# Side-chain replacements in an antibody Fv against a Parcubacteria endonuclease

The target is an endonuclease from the Parcubacteria group, possibly a single domain of it. The site spans a β-strand, the neighbouring helices and loops, and both chain ends.

Target sequence: MFFVYIIENNNGKLYIGQTYNLEKRILGHNELGKGYTSKFRPWKLVYSEKFDSRKEAMEREKYLKTGVGREWIKDNIKRA

Starting Fv: VH: EVQLVESGGGLVQPGKSLKLSCEASGFSIINTNLHWVRQAPGRGLESVAYINYNSSSKKYADAVKGRFTVSRDNAKNLLFLQMNILKSEDTAMYYCARTHLPGLYWGQGTMVTVSS VL: DIQMTQSPSSLPASLGDRVTINCQASQDIQGAVNWYQQKPGKAPKLLIYYANYLEDGVPSRFSGSGSGRDSSFTISSLESEDIGSYYCQQSFALLDTFGPGTKLEIK

Predicted starting complex, target first:
């Protein structure tokens, strides 16, 4: 099982990722990791999708990182 | 506002067919995963079918495999459930649901009664 | 299919009580559990998603936790509007599955 996910910090910054273990990846973003996202903690999960194919998950992640994909996120994920 | 409205329920005899529809409004289903969930009277919730955003992946509960078919028309903002060879144990409220976050948002349901 | 178990099946409680409902999956679901409230004659309403995230507009007396196969749902101080049925749901596999439910009643 593969996951494409979106996390949001308190300032509205979004991060889009792909993983086979979403629980462990979020723990890395908020607590254990030292990469880019560690500078902007804390992070809240605001969207996820699940796939039984890594290829489909990678394609979806790439789409969501495009300008069109980011407009879809803006229009469809927790907007009032 | 975001809404899901199910239709096509009713009273039907065992062995017959029925097609349910779900109309989405206030959002486009084009990039969403969709679900059918049912609840027999006085019973709990049971997932029936799953269809991903582009119809490339479909899953069914064991109790309905080979009898039910899920489909979608993204241009018309519609989700369907074709129910064949209906049995009395298929009697339930049928809910349409969309993925929201990792959870679901639900429609109001349409009642299907399978009885002689 | 991932089987979900849930306990207790019926939960009589008094106003102001701390109430806890437990849920277990037949396999590791990596904390991918959601919790719903259902009132009689109504569709289920999402309360908690992905183990411990509170849905917008849901009162802070509701909370959840979980990892691996195990999860729990808590109401810190029961109110009269909290009467209803509660369901856990795994969202790890493509076909979601639900626990059998817990009926919460005021005694």
């Amino acid at each position: 099982m593969f996951f494409v996910y979106i996390i949001e910090n308190n300032n509205g910054k979004l991060y889009i990722g792909q993983t086979y273990n979403l629980e462990k990846r979020i723990l890395g973003h908020n607590e254990l990791g030292k990469g880019y996202t560690s500078k902007f903690r804390p992070w809240k999960l605001v969207y996820s999708e699940k796939f039984d194919s890594r290829k489909e998950a990678m394609e979806r992640e790439k789409y969501l990182k495009t300008g069109v994909g980011r407009e879809w996120i803006k229009d469809n994920i927790k907007r009032a | 506002e975001v809404q899901l409205v199910e239709s096509g329920g009713g009273l039907v005899q065992p062995g017959k067919s029925l097609k349910l529809s779900c109309e989405a409004s206030g959002f486009s289903i084009i990039n969403t995963n969709l679900h059918w969930v049912r609840q027999a009277p006085g019973r709990g919730l049971e997932s029936v079918a799953y269809i991903n955003y582009n119809s490339s992946s479909k899953k069914y509960a064991d109790a309905v495999k080979g009898r039910f078919t899920v489909s979608r028309d993204n241009a018309k903002n519609l989700l369907f459930l074709q129910m064949n060879i209906l049995k009395s144990e298929d009697t339930a409220m049928y809910y349409c649901a969309r993925t929201h976050l990792p959870g679901l948002y639900w429609g109001q349901g349409t009642m299907v009664t399978v009885s002689s | 299919d991932i089987q979900m178990t849930q306990s207790p099946s019926s939960l009589p409680a008094s106003l102001g009580d701390r109430v806890t409902i437990n849920c277990q999956a037949s396999q590791d679901i990596q904390g991918a559990v959601n919790w719903y409230q259902q009132k009689p004659g109504k569709a289920p309403k999402l309360l908690i998603y992905y183990a411990n995230y509170l849905e917008d507009g849901v009162p802070s007396r509701f909370s959840g936790s979980g990892s691996g196969r195990d999860s729990s749902f808590t109401i810190s101080s029961l109110e009269s509007e909290d009467i209803g049925s509660y369901y856990c749901q795994q969202s790890f596999a493509l076909l979601d599955t639900f626990g059998p439910g817990t009926k919460l009643e005021i005694k």

All structures and effects on binding are estimates from a structure prediction model, not measurements. Binder residues are marked HC (heavy chain) or LC (light chain), and unmarked residues belong to the target. Numbering is sequential along each chain.

1. The predicted effect of LC Y50L on binding is strongly detrimental. In the starting design, this CDR-L2 tyrosine lies against target Leu22, Glu23, Ile26 and Leu45 and hydrogen-bonds to the Glu23 backbone. With leucine, the Fv cannot be placed reliably, suggesting that this patch needs the broad ring, its hydroxyl or both.

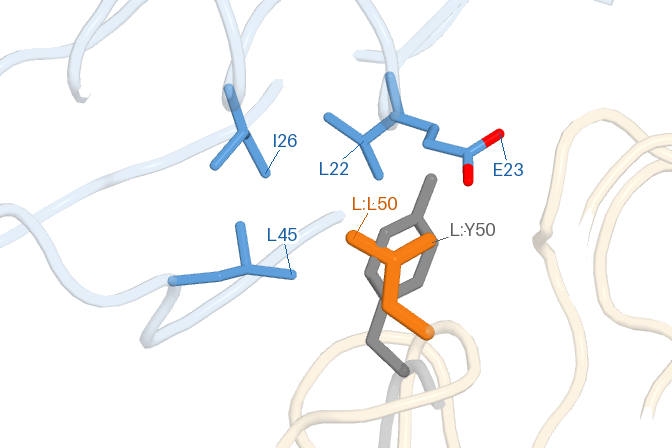
LC Y50L, with the old side chain gray, the new one orange, and target Leu22, Glu23, Ile26 and Leu45 blue. In every panel, a dashed line is a polar contact in that particular model; the description keeps to bonds found in a majority of the models.

2. In this model, HC L101F with LC Y53W/F92M/L94Q appears to leave the binder worse at binding. HC Phe101 still meets Val46, but LC Trp53 loses Leu45, and LC positions 92 and 94 both lose Met1. A new hydrogen bond from LC Gln94 to the Lys50 backbone apparently fails to offset the reduced nonpolar packing.

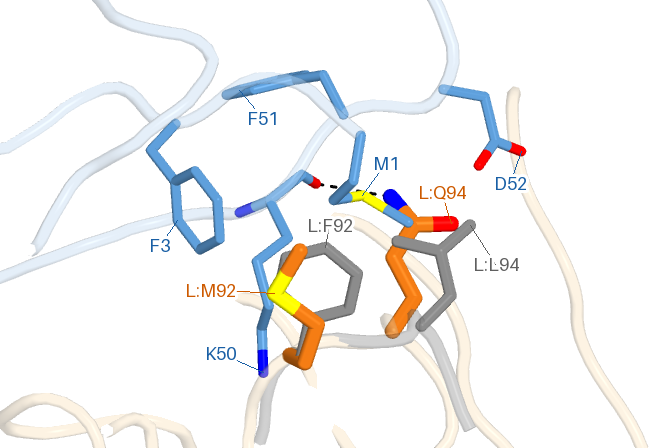
LC F92M/L94Q near target Met1, Phe3 and Lys50.

3. HC N31G merits attention because it improves predicted binding, and the variant becomes the incumbent. Glycine gives up the asparagine's side-chain hydrogen bond to Arg60 and its packing against Trp72, while retaining the backbone bond to Arg60. Nearby, HC Ile30 gains a backbone hydrogen bond to Trp72, HC Asn33 bonds to Glu49, and HC Tyr53 reaches Phe51. Removing the side chain may let CDR-H1 settle more closely.

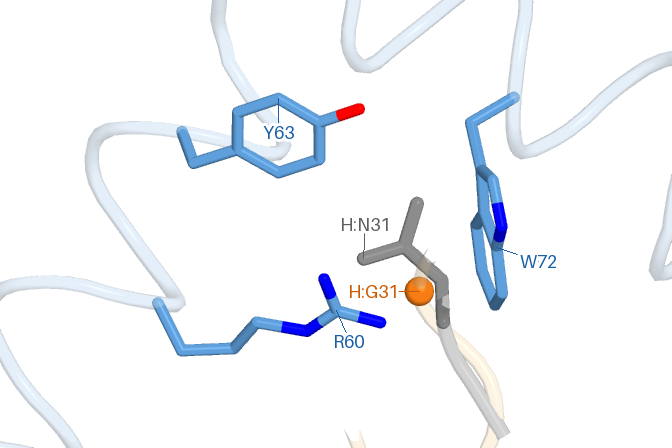
HC N31G beside target Arg60, Tyr63 and Trp72.

4. Predicted affinity for the HC I30T/G31W plus LC S91P/D96N variant falls sharply. No dependable complex emerges, so the cause is uncertain. Tryptophan may crowd the space near Arg60, proline may distort CDR-L3, and neutral LC Asn96 cannot preserve the salt bridge to Lys50.

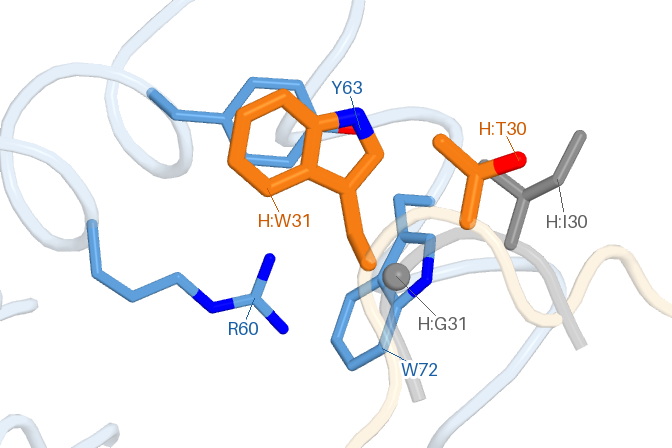
HC I30T/G31W with target Arg60, Tyr63 and Trp72.

5. Versus the incumbent, HC G31N/S57G with LC Y53H/S91F is predicted to be much the weaker binder. HC Asn31 engages Tyr63 and Trp72, and LC Phe91 reaches Leu22, while HC position 57 still makes no lasting contact. However, LC His53 loses Lys44 and Leu45, and the salt bridges from HC Lys59 to Asp52 and LC Asp56 to Lys44 disappear. These losses plausibly outweigh the added packing.

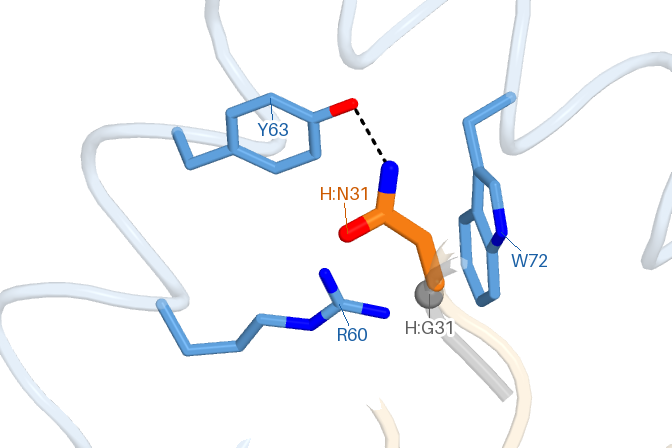
HC G31N near target Arg60, Tyr63 and Trp72.

6. The computed effect of HC T32F/N33A/H100Y with LC G31K is favorable, and all four replacements are carried forward. HC Phe32 rests against Trp72 and Asn76, which threonine only grazes, and LC Lys31 lies along the oppositely charged Glu23. HC Ala33 forfeits the Glu49 hydrogen bond. HC Tyr100 keeps the contact with Ala80, now joined by HC Val2 and HC Tyr105, while HC Arg98 bonds to the Arg79 backbone. Fuller coverage of the target's C-terminal region may explain the gain, although no single replacement can be credited.

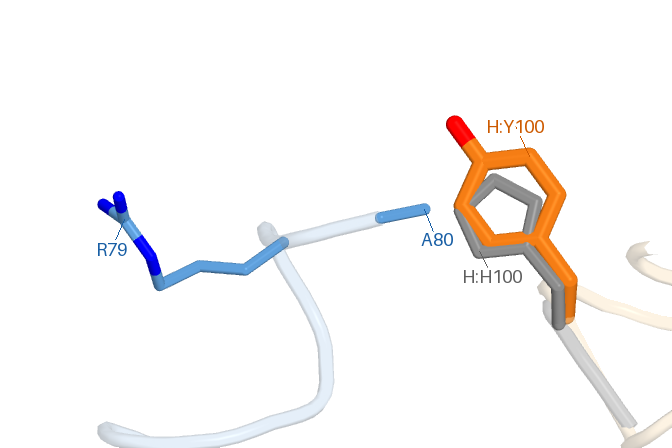
HC H100Y beside target Arg79 and Ala80.

7. In this model, LC F92L appears to leave binding no better or worse, and the incumbent stands. Phenylalanine packs against Met1 and Phe3, whereas leucine only skims them, so that packing seems to contribute little.

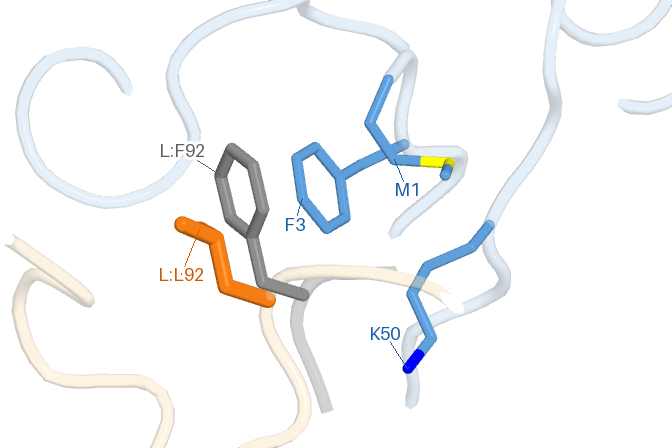
LC F92L with target Met1, Phe3 and Lys50.

8. HC T99N/P102S is of interest because it strengthens predicted binding, giving a new incumbent. Both CDR-H3 positions lose most of their own contact, with Tyr47 and Leu45 respectively. Between them, however, HC Leu101 forms a backbone-to-backbone hydrogen bond with Ser48, and LC Tyr49 gains packing against Leu45. Removing the rigid proline may allow the loop to pair with the target strand, though neither replacement is tested alone.

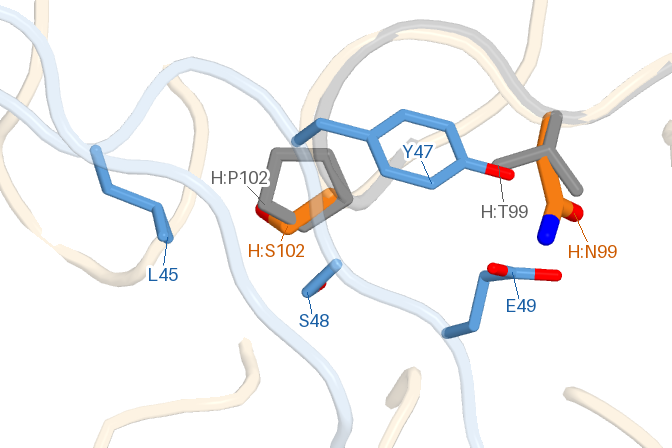
HC T99N/P102S along target Leu45, Tyr47, Ser48 and Glu49.

9. Predicted affinity for the HC L101V plus LC L54I variant stays about the same, and it is not adopted. The smaller but still nonpolar valine preserves both the Val46 packing and the Ser48 backbone bond. LC position 54 remains at the fringe of Lys44.

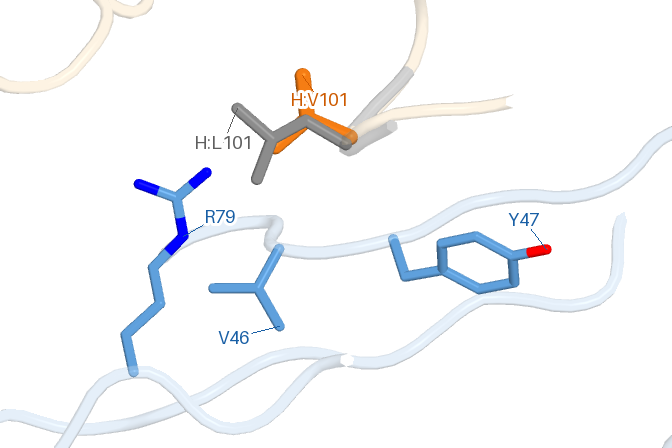
HC L101V near target Val46, Tyr47 and Arg79.

10. Versus the incumbent, HC G26A/I30L/Y50M/R98H is expected to be the weaker binder. HC Leu30 retains the backbone bond to Trp72, and HC Met50 gives up only a glancing contact with Lys50. HC positions 26 and 98 both lose their hydrogen bonds to Arg79, and HC Val2 leaves Ala80. A looser hold on the target's tail is a likely cause, despite new contacts with Tyr47, Ser48 and Ile77.

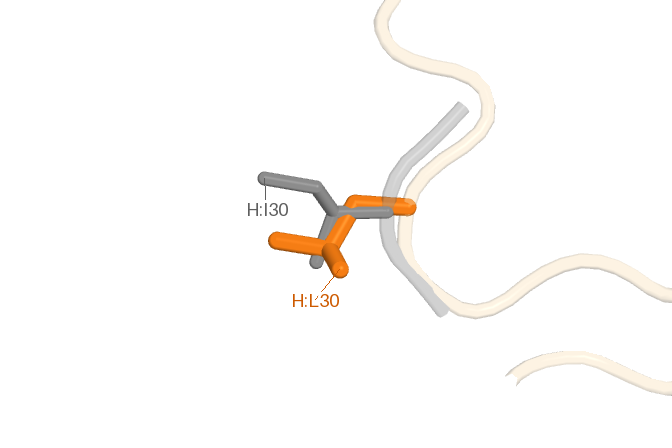
HC I30L, with no target residue near enough to draw.

11. The modelled effect of LC Y53L/A93L on binding is neutral, leaving the incumbent in place. LC Leu53 keeps Lys44 but not Leu45, while LC Leu93 exchanges a backbone hydrogen bond to Lys50 for packing against Met1. The changes may offset one another, or each may matter little.

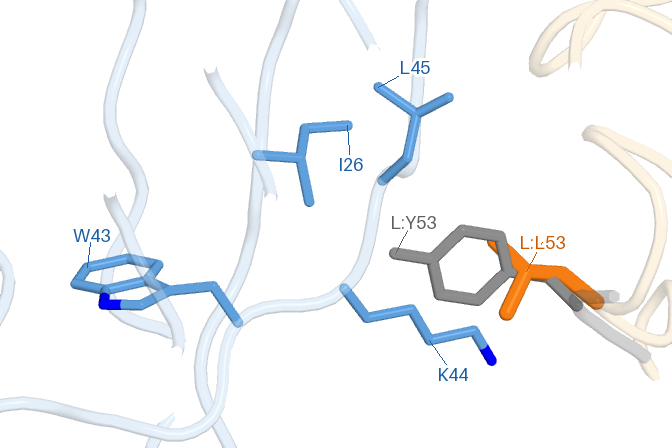
LC Y53L beside target Ile26, Trp43, Lys44 and Leu45.

12. In this model, HC S56Y/R98G with LC Q30L/D96G appears to leave the binder far worse at binding. Every replacement removes a polar interaction: HC Ser56 with Glu56, HC Arg98 with the Arg79 backbone, LC Gln30 with the Tyr20 and Leu22 backbones, and the salt bridge of LC Asp96 with Lys50. Their combined loss probably explains the drop, but their shares cannot be separated.

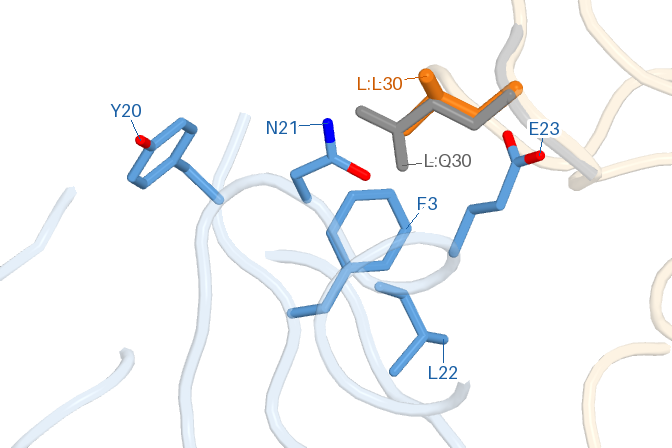
LC Q30L near target Tyr20, Asn21 and Leu22.

13. HC S102P with LC Y49V merits attention because it severely impairs predicted binding. Proline recovers its Leu45 packing, but the backbone bond between HC Leu101 and Ser48 is lost. Short and lacking a hydroxyl, LC Val49 reproduces neither the tyrosine's packing nor its hydrogen bond to Leu45. Both chains thus appear to loosen their grip on the same strand.

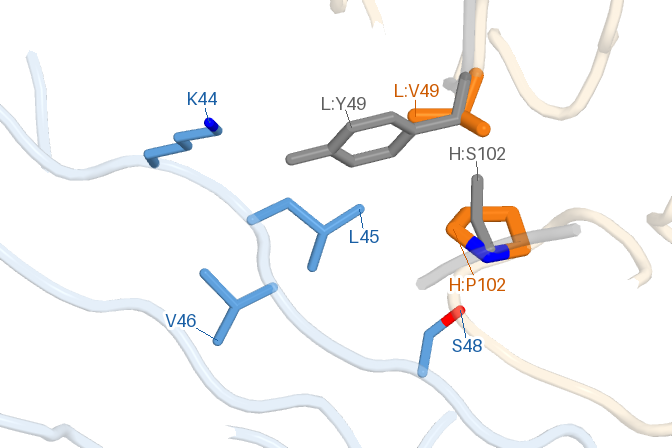
HC S102P and LC Y49V with target Lys44, Leu45, Val46 and Ser48.

14. Predicted affinity for the HC Y53A/S102Y variant goes down. HC Tyr102 adds packing against Leu45 and Ser48, but HC Ala53 cannot reach Phe51 and Arg60, and LC Gln30 loses its hydrogen bonds. Either the missing CDR-H2 ring or the extra bulk in CDR-H3 could be responsible.

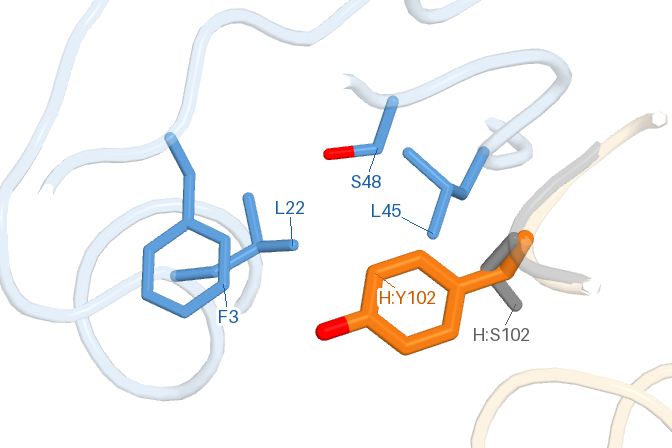
HC S102Y among target Phe3, Leu22, Leu45 and Ser48.

15. Versus the incumbent, HC L101S is probably the weaker binder in the model. Serine keeps the backbone pairing with Ser48 and adds a further hydrogen bond to it, but loses the Val46 packing. Given the tolerance of valine in step 9, this position appears to need a nonpolar side chain to cover Val46.

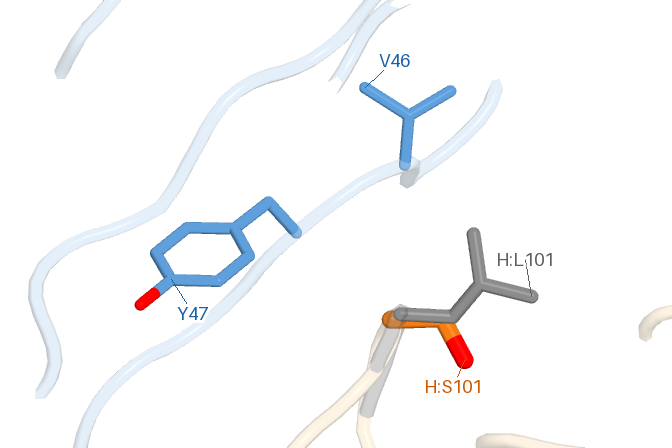
HC L101S beside target Val46 and Tyr47.

16. The predicted effect of HC F32I on binding is detrimental. Isoleucine still meets Trp72 but no longer Asn76, and HC Tyr53 slips away from Arg60. Although HC Arg98 gains a bond to the Asn76 backbone, a flat ring seems to cover this helix better than a branched chain.

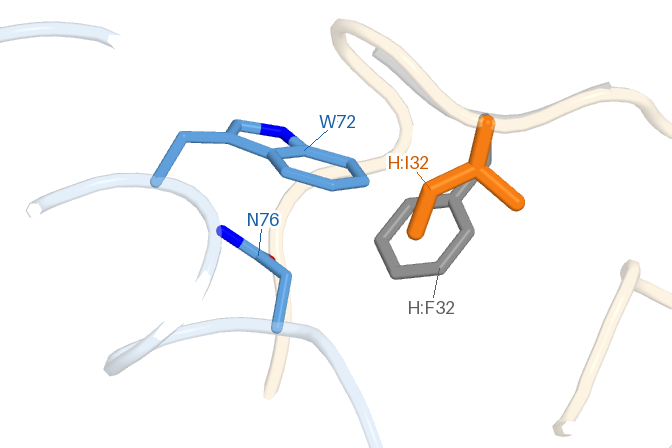
HC F32I with target Trp72 and Asn76.

17. In this model, HC S102P with LC K31G/S91N/A93G appears to weaken binding. As in step 13, proline regains Leu45 while the pairing of HC Leu101 with Ser48 disappears, supporting a role for loop conformation. LC Gly31 largely loses Glu23, and LC Gln30 its hydrogen bonds. LC Gly93 keeps its backbone bond to Lys50, and new contacts from LC Asn91 to that lysine apparently do not compensate.

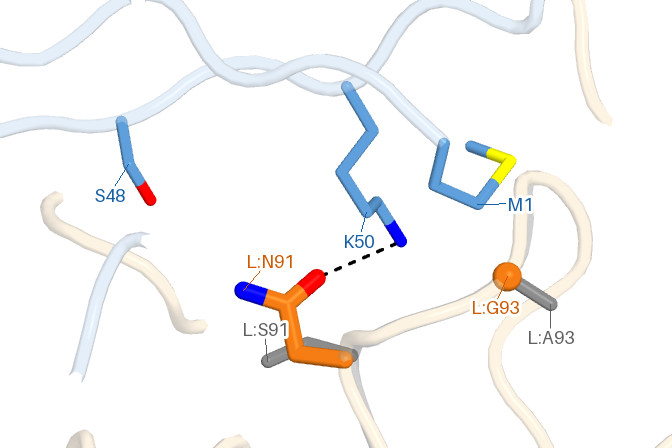
LC S91N/A93G near target Met1, Ser48 and Lys50.

18. LC S91N alone is of interest because it leaves predicted binding essentially unchanged. Asparagine hydrogen-bonds to and packs against Lys50, which serine hardly reaches, but LC Gln30 loses Tyr20 and LC Tyr49 its Leu45 packing. The exchange looks even, suggesting that the decline in step 17 involves the other replacements.

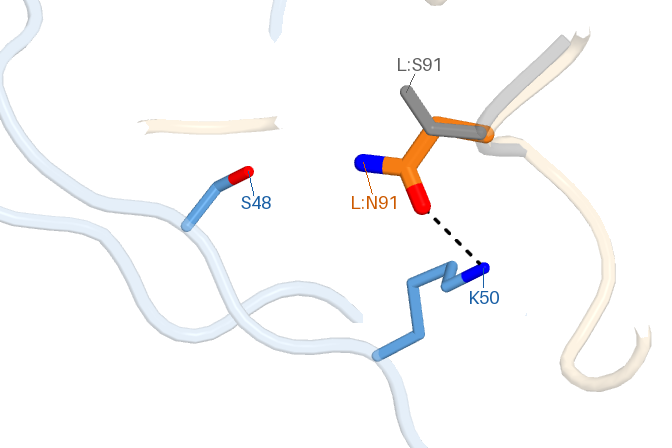
LC S91N beside target Ser48 and Lys50.

The best design is the incumbent from step 8, carrying HC N31G/T32F/N33A/T99N/H100Y/P102S and LC G31K. It is predicted to bind far better than the starting Fv, and its interface is modelled with confidence.

Final Fv: VH: EVQLVESGGGLVQPGKSLKLSCEASGFSIIGFALHWVRQAPGRGLESVAYINYNSSSKKYADAVKGRFTVSRDNAKNLLFLQMNILKSEDTAMYYCARNYLSGLYWGQGTMVTVSS VL: DIQMTQSPSSLPASLGDRVTINCQASQDIQKAVNWYQQKPGKAPKLLIYYANYLEDGVPSRFSGSGSGRDSSFTISSLESEDIGSYYCQQSFALLDTFGPGTKLEIK

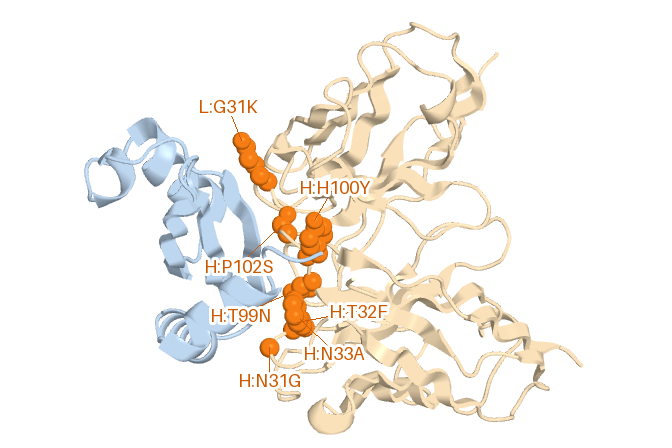
The final complex, with the target pale blue, the binder pale orange and side chains that differ from the start as orange spheres.

Overall, the predictions favor a binder that holds the target strand from Lys44 to Phe51 and covers the helices on either side. Along the strand, they favor leucine or valine at HC 101 against Val46, and a small non-proline residue at HC 102, compatible with backbone pairing to Ser48. Aromatic rings are preferred at LC 50, against Leu22, Ile26 and Leu45, and at HC 32, against Trp72 and Asn76, with glycine beside it at HC 31.

Evidence from combined replacements also supports keeping LC Tyr49 on Leu45, HC Tyr53 on Phe51 and Arg60, acidic LC Asp96 opposite Lys50, and HC Arg98 at the target's tail. LC positions 91 and 92 tolerate modest changes. The predictions argue against exchanging the key rings for aliphatic chains, placing a small polar residue against Val46, adding bulk at HC 31, or stripping several polar contacts at once.